# A nanobody on a PqqD family protein: reading an interface change by change

The target is a PqqD family protein from Actinomycetes; the sequence may be one domain of it.

Target sequence: MSEEPTIRLRPGAVSWREAEGEVIALDLGTSDYLGVNATGAALWTRIAEGSTEAELVGVLQAQFDVSADRAAADVAAFVGDLRTRGLLET

Starting nanobody: QVQLQESGGGLVQPGGSLRLSCAASGTISDYSPMGWYRQAPGKERELVASITGYWLFGYAESVEGRFTISRDNVKNTLYLQMNSLKPEDTAMYYCRDEESDSWGQGTQVTVSS

Modelled complex:
Amino acid sequence: MSEEPTIRLRPGAVSWREAEGEVIALDLGTSDYLGVNATGAALWTRIAEGSTEAELVGVLQAQFDVSADRAAADVAAFVGDLRTRGLLET
Amino acid sequence: QVQLQESGGGLVQPGGSLRLSCAASGTISDYSPMGWYRQAPGKERELVASITGYWLFGYAESVEGRFTISRDNVKNTLYLQMNSLKPEDTAMYYCRDEESDSWGQGTQVTVSS
């Protein structure tokens, strides 16, 4: 009966905008430019407002006609990379 | 356990293009972060471009807009498309798999008029 944790971008970690259905971001800690394609942008924009892993899986299934197993794997990998880069609230 | 081999380097004129390839042997996850690094003589090795999964791409400021990283998970190959090449892009280019911390031996890119 655990509630899913909220996944959210850490304030001050990144400056970003949406362009043509994709995301362009500057990692403020490293000065690297990041690009996120349409699939990742669908996840990114929800994470910017705060989301759960289950909600993110639902986003992929609704928009991209993928199986539940593939959507879960993609979300886990996407969220994991953002966490490794230090872009998420702890 | 993972071995990487780069190819596609060479001599090219300013404004030209090259496509680098990095063939991997061994198992690399579809989601493993991979990247291209470069090292010019007398300089530190620097990250040029990175890719995680199919959807997250990173680029150094100096190459943004000119270089494109991609991967083909069926062929187990990482690519770097380099356009609008400048003499400053002259370096040895290395492919890296971040999970295994494996590096290739490098491919030379030389941009001169």

Structures and outcomes alike are computed here: "better" and "worse" rest on predicted interfaces, not on measured affinities.

## CDR1 and CDR2 across helix and strand

Trial 1 makes two changes: tyrosine 31 to aspartate in CDR1 and tyrosine 54 to proline in CDR2 (residues are numbered sequentially along each chain). With both, the binder is predicted to bind the target far less tightly than the starting design, which is kept. In that design, Tyr31 lies against the target's Ala73, Asp74 and Ala77 and hydrogen-bonds to Arg70 and Asp74, while the backbone of Tyr54 hydrogen-bonds to the target's Asn37. The variant has no reliable modelled pose, so its new contacts are unknown. Aspartate lacks tyrosine's aromatic ring, which may be part of the loss.

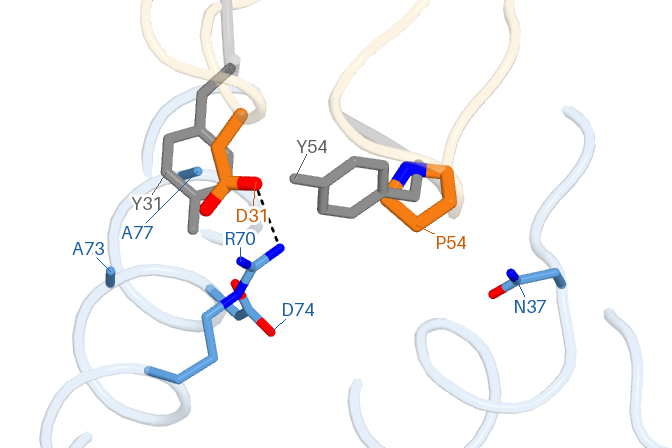
Close-up of tyrosine 31 to aspartate and tyrosine 54 to proline, with old side chains gray, new ones orange, and target residues Asn37, Arg70, Ala73, Asp74 and Ala77 blue. Dashes in these pictures mark polar contacts in a single prediction; the text counts only contacts that most of the models share.

Trial 2 changes leucine 56 to isoleucine and tyrosine 59 to asparagine, both in CDR2. The double variant is predicted to bind less strongly, and the starting design remains the best so far. There, Leu56 packs against the target's Asp81 and Arg85, and Tyr59 pairs backbone to backbone with the target's Tyr33. No dependable pose shows what replaces these contacts. Asparagine gives up an aromatic ring while isoleucine stays nonpolar and similar in size, so the change at 59 may matter more, but the pair cannot settle it.

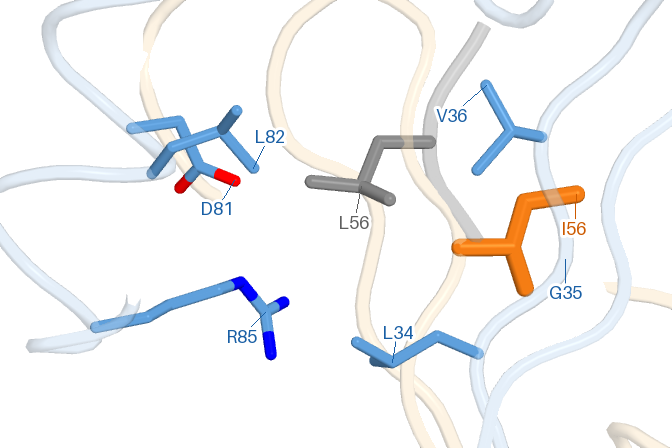
Close-up of leucine 56 to isoleucine, laid onto the earlier design's pose, with target residues Leu34, Gly35, Val36, Asp81, Leu82 and Arg85.

Trial 3 changes threonine 52 to tyrosine and leucine 56 to glutamine, again in CDR2. The target is expected to associate much less readily with this variant than with the best design so far, which stands. Thr52 packs on the target's Asp81 and hydrogen-bonds to it; Leu56 covers Asp81 and Arg85. The variant's own contacts cannot be read with confidence. Tyrosine is much larger than threonine and may crowd the surface near Asp81, though the two changes remain unseparated.

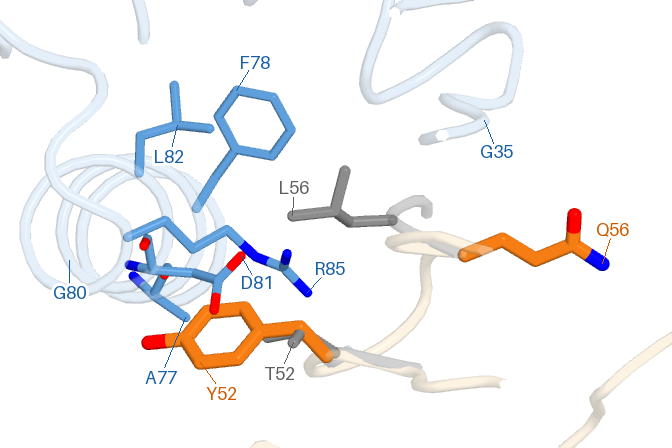
Close-up of threonine 52 to tyrosine and leucine 56 to glutamine, laid onto the earlier design's pose, with target residues including Asp81, Leu82 and Arg85.

## Asn37, Asp81 and the tip of CDR2

Trial 4 makes one change, tyrosine 54 to tryptophan. With it, the binder is predicted to bind the target less tightly, and the starting design is kept. The backbone hydrogen bond to Asn37 survives, and the larger side chain gains packing on the target's Thr39. The listed contacts therefore do not explain the result: on paper, something is gained and nothing lost.

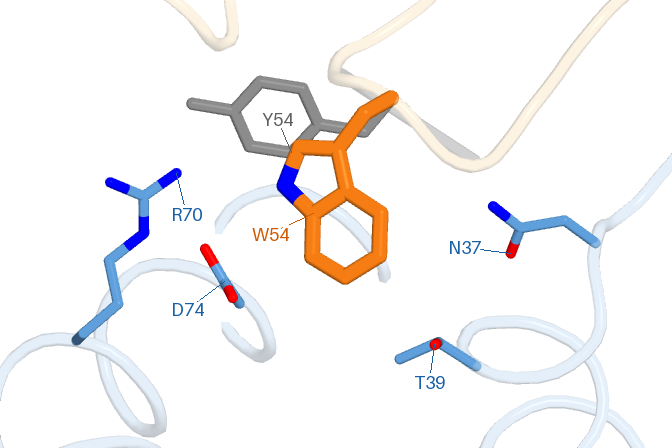
Close-up of tyrosine 54 to tryptophan, with target residues Asn37, Thr39, Arg70 and Asp74.

Trial 5 changes tyrosine 31 to tryptophan and tyrosine 59 to alanine. The double variant is predicted to bind less strongly, so the best design so far does not change. Tyr31 had both its packing on the helix and its hydrogen bonds to Arg70 and Asp74; Tyr59 had its backbone pairing with Tyr33. The new pose is not dependable. Tryptophan keeps an aromatic ring but lacks tyrosine's hydroxyl, and alanine has no ring at all; either could contribute.

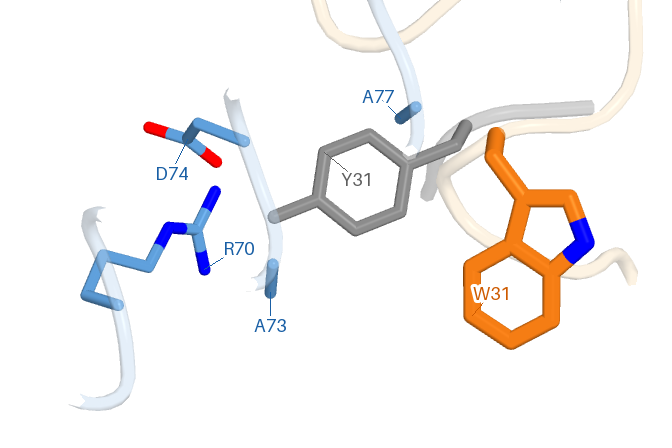
Close-up of tyrosine 31 to tryptophan, laid onto the earlier design's pose, with target residues Arg70, Ala73, Asp74 and Ala77.

Trial 6 changes threonine 52 to alanine. The target is expected to associate far more readily with this variant, which becomes the best design so far. Alanine still packs on Asp81, but the hydrogen bond to that residue is gone, and Leu56 no longer packs on Arg85. Counting contacts would suggest the opposite result. One possible reading is that a small, nonpolar side chain suits this spot better than a polar one.

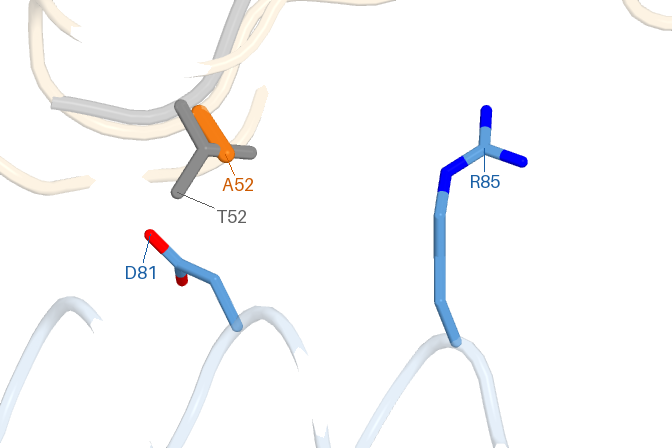
Close-up of threonine 52 to alanine, with target residues Asp81 and Arg85.

## CDR1 and CDR2 again, with alanine at 52

Trial 7 changes tyrosine 31 to alanine and leucine 56 to isoleucine. With both, the binder is predicted to bind the target far less tightly; the Ala52 design is kept. In it, Tyr31 retains its packing and hydrogen bonds on the helix, while Leu56 has only light contact with the target's Gly35, Val36, Asp81 and Leu82. The variant's pose is uncertain. Alanine can replace neither the ring nor the hydroxyl of Tyr31, a likely part of the loss, though isoleucine's share is unknown.

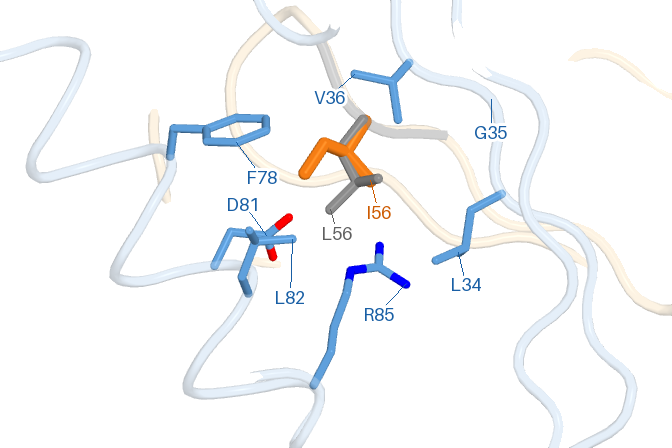
Close-up of leucine 56 to isoleucine, with target residues including Gly35, Val36, Asp81, Leu82 and Arg85.

Trial 8 changes alanine 52 to serine and tyrosine 54 to histidine. The double variant is predicted to bind less strongly, and the Ala52 design stays in place. Ser52 still packs on Asp81. His54 keeps the backbone hydrogen bond to Asn37 but loses the hydrogen bonds that Tyr54 makes to Arg70 and Asp74 in this design. Those lost polar contacts offer a plausible reason, although serine also brings back a hydroxyl at position 52.

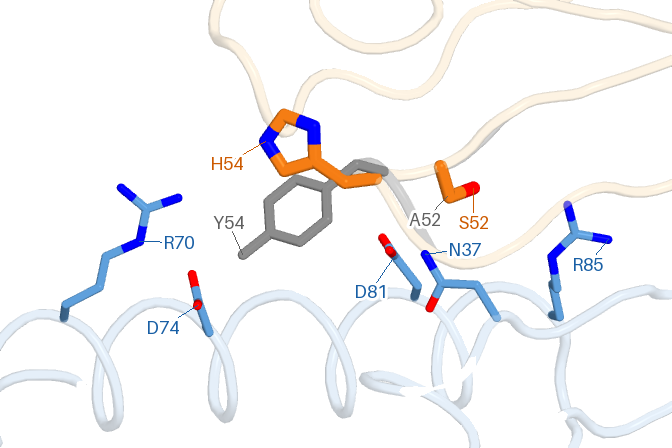
Close-up of tyrosine 54 to histidine and alanine 52 to serine, with target residues Asn37, Arg70, Asp74, Asp81 and Arg85.

## The glycines of CDR2

Trial 9 changes glycine 53 to glutamine. The target is expected to associate much less readily with this variant, so the Ala52 design remains the best so far. Gly53 only grazes Asp81, and the variant has no pose to trust. Glycine has no side chain, so the likeliest problem is room for glutamine's long one.

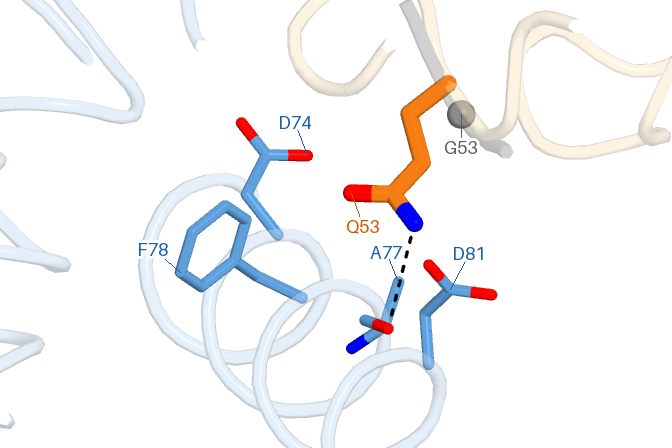
Close-up of glycine 53 to glutamine, with target residues Asp74, Ala77, Phe78 and Asp81.

Trial 10 changes glycine 58 to proline. With this change, the binder is predicted to bind the target far less tightly, and it is not carried forward. Gly58 sits lightly against the target's Tyr33, Leu34 and Arg85; where proline would sit is not clear from the model. Glycine is the most flexible residue and proline the most rigid, so the loop may be unable to keep its shape.

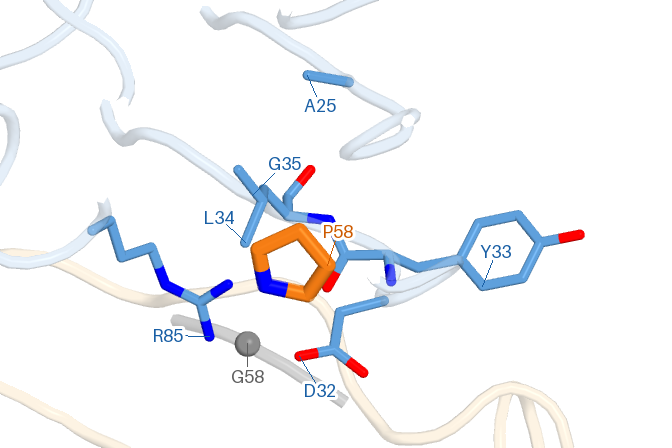
Close-up of glycine 58 to proline, laid onto the earlier design's pose, with target residues including Tyr33, Leu34, Gly35 and Arg85.

## The aromatic residues of both loops

Trial 11 changes tyrosine 31 to glycine, and nothing else. The variant is predicted to bind much less strongly; the best design so far is unchanged. Here position 31 is isolated. Glycine has no side chain to replace Tyr31's packing on Ala73, Asp74 and Ala77 or its hydrogen bonds to Arg70 and Asp74, which probably accounts for the loss, even without a reliable new pose.

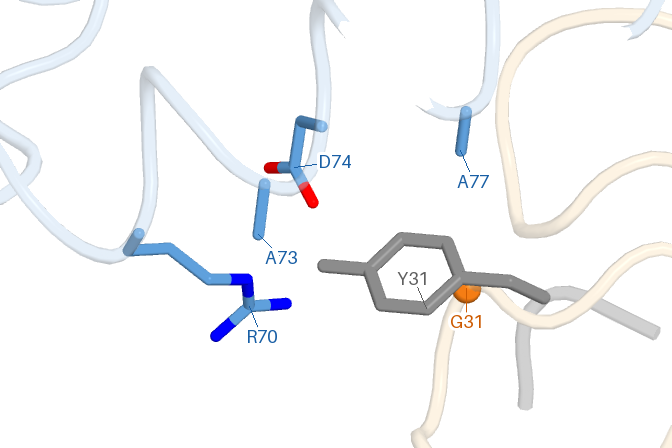
Close-up of tyrosine 31 to glycine, with target residues Arg70, Ala73, Asp74 and Ala77.

Trial 12 changes tryptophan 55 to leucine and phenylalanine 57 to valine. The target is expected to associate far less readily with this variant, and the Ala52 design is kept. Trp55 packs on the target's Asp74, Ala77 and Phe78, hydrogen-bonds to Asp81 and pairs with Asn37 through the backbone; Phe57 pairs with Gly35 in the same way. The new contacts are unresolved. Both replacements are nonpolar but smaller and without a ring, so lost aromatic surface is a fair inference for the pair.

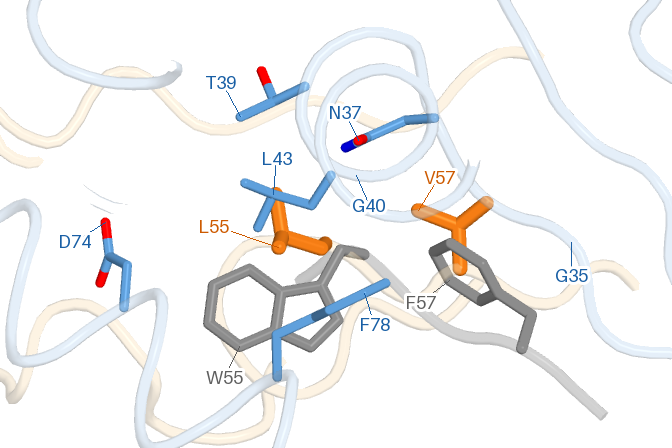
Close-up of tryptophan 55 to leucine and phenylalanine 57 to valine, with target residues including Gly35, Asn37, Asp74 and Phe78.

Trial 13 changes tyrosine 59 to isoleucine. With this change alone, the binder is predicted to bind the target far less tightly, and Tyr59 is retained. Its listed contact is a backbone pairing with Tyr33, which does not directly involve the side chain, so the result stays largely unexplained. Isoleucine is bulky and nonpolar but not aromatic; perhaps the ring itself matters here.

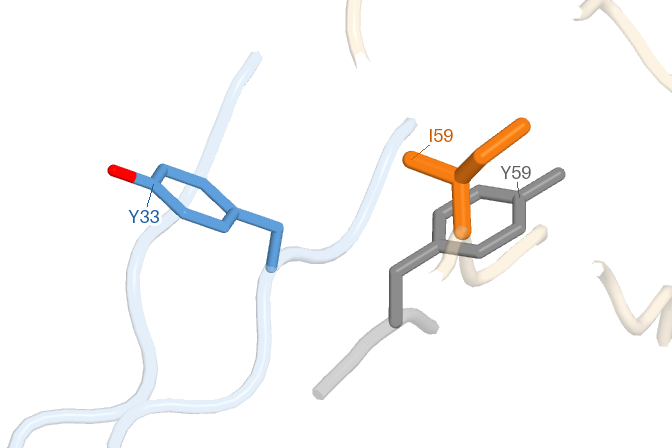
Close-up of tyrosine 59 to isoleucine, with target residue Tyr33.

## Arg70 and the edge of CDR1

Trial 14 changes aspartate 30 to glutamate in CDR1 and tyrosine 54 to tryptophan in CDR2. The double variant is predicted to bind more strongly, and it becomes the best design so far. Asp30 had no steady contact with the target; Glu30 forms a salt bridge with Arg70. Trp54 keeps the backbone hydrogen bond to Asn37 and packs on Asp74, in exchange for Tyr54's hydrogen bonds to Arg70 and Asp74. Glutamate's longer acidic side chain probably reaches the arginine better, but the gain belongs to the pair.

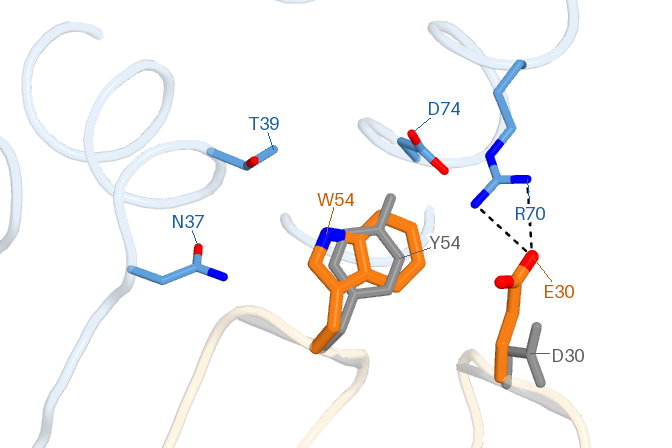
Close-up of tyrosine 54 to tryptophan and aspartate 30 to glutamate, with target residues Asn37, Thr39, Arg70 and Asp74.

Trial 15 changes glutamate 30 to proline and alanine 52 to serine. The target is expected to associate much less readily with this variant, so Glu30 and Ala52 both stay. Proline carries no charge and loses the salt bridge with Arg70, a likely contributor. Ser52 still packs on Asp81, but Trp55 loses its hydrogen bond to that same residue. Which change costs more is not resolved.

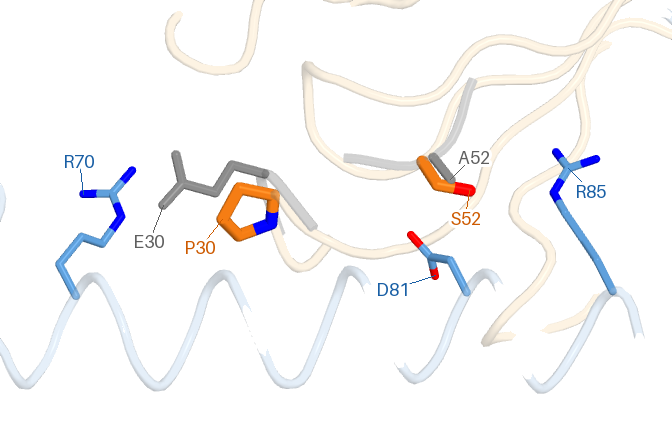
Close-up of alanine 52 to serine and glutamate 30 to proline, with target residues Arg70, Asp81 and Arg85.

Trial 16 changes tyrosine 31 to tryptophan and glycine 58 to tyrosine. With both, the binder is predicted to bind the target far less tightly, and the design from trial 14 is kept. In that design Tyr31 still packs on the helix and hydrogen-bonds to Arg70 and Asp74, and Gly58 lies lightly by Tyr33, Leu34 and Arg85. No firm pose shows the replacements. A large side chain at 58 may simply lack space, though tryptophan 31 may also contribute.

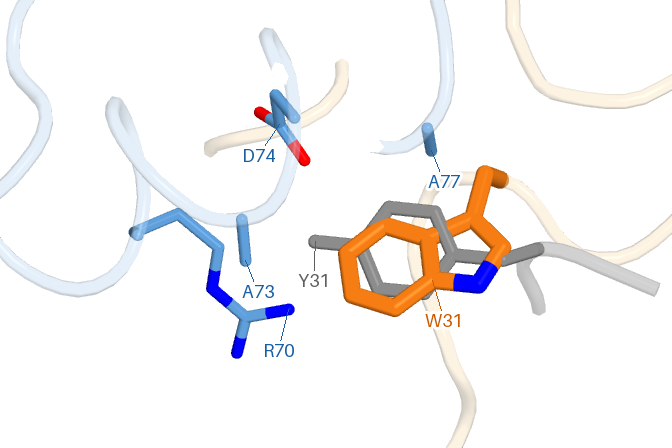
Close-up of tyrosine 31 to tryptophan, with target residues Arg70, Ala73, Asp74 and Ala77.

Trial 17 changes proline 33 to threonine in CDR1. The variant is predicted to bind more strongly, and it replaces the best design so far. Position 33 only brushes Asp81 before and after, while Phe57, in the other loop, gains packing on Gly35. A polar threonine may be more at ease beside a charged aspartate than proline is, but the contacts explain the gain only in part.

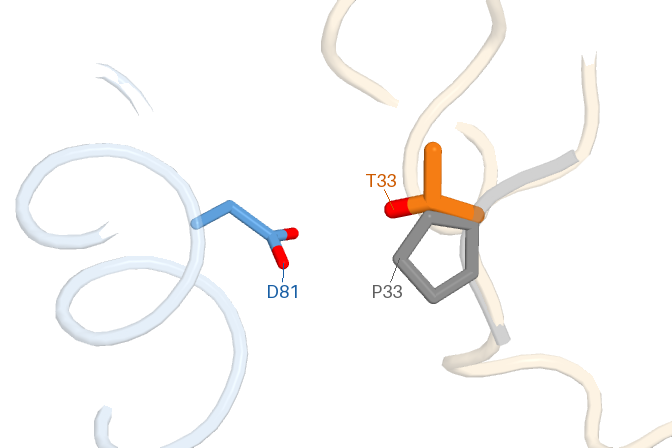
Close-up of proline 33 to threonine, with target residue Asp81.

## The complete interface

The overall best is the design from trial 17, predicted to bind far more strongly than the start. It carries four changes: glutamate 30, threonine 33, alanine 52 and tryptophan 54.

Final nanobody: QVQLQESGGGLVQPGGSLRLSCAASGTISEYSTMGWYRQAPGKERELVASIAGWWLFGYAESVEGRFTISRDNVKNTLYLQMNSLKPEDTAMYYCRDEESDSWGQGTQVTVSS

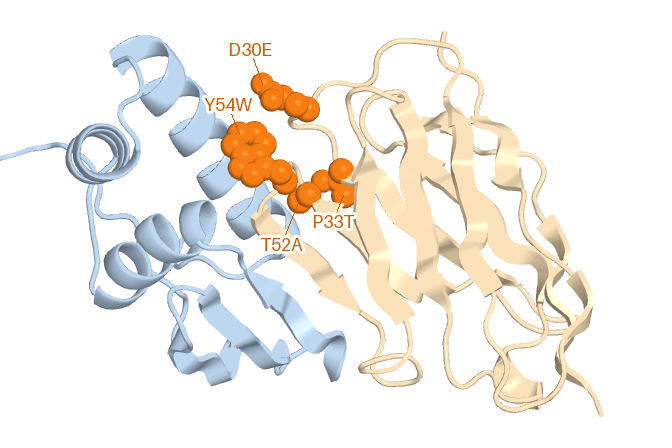
The whole final complex, with the target pale blue, the binder pale orange, and the side chains that differ from the start shown as orange spheres.

## What this target wants from a binder

The predictions favor an aromatic CDR surface with a few well-placed polar groups. At position 31 they favor tyrosine, which packs on the target's Ala73, Asp74 and Ala77 and also hydrogen-bonds. Glycine alone is much worse there; aspartate, alanine and tryptophan also fare worse, but always beside a second change.

Near the target's Arg70, an acidic side chain long enough to reach it looks useful, as with glutamate 30. Tryptophan 54 depends on its setting: it is worse alone in the starting design, yet part of a better pair once alanine 52 is present and glutamate 30 arrives with it.

Beside the target's Asp81, position 52 favors small, nonpolar alanine over threonine. Serine and tyrosine appear there only in losing pairs. At 33, threonine is favored over proline.

In CDR2, tyrosine 59 is favored over isoleucine, and the aromatic pair at 55 and 57 is best kept, though those two were never separated. Leucine 56 also seems worth keeping, with less certainty, since its replacements were always paired. Glycines 53 and 58 are best left as they are: glutamine at 53 and proline at 58 are each much worse alone.

Avoid, then, stripping rings from the aromatic positions, adding bulk or rigidity at the glycines, and judging a change by its number of contacts alone. Threonine 52 had the extra hydrogen bond, and alanine is still predicted to be better.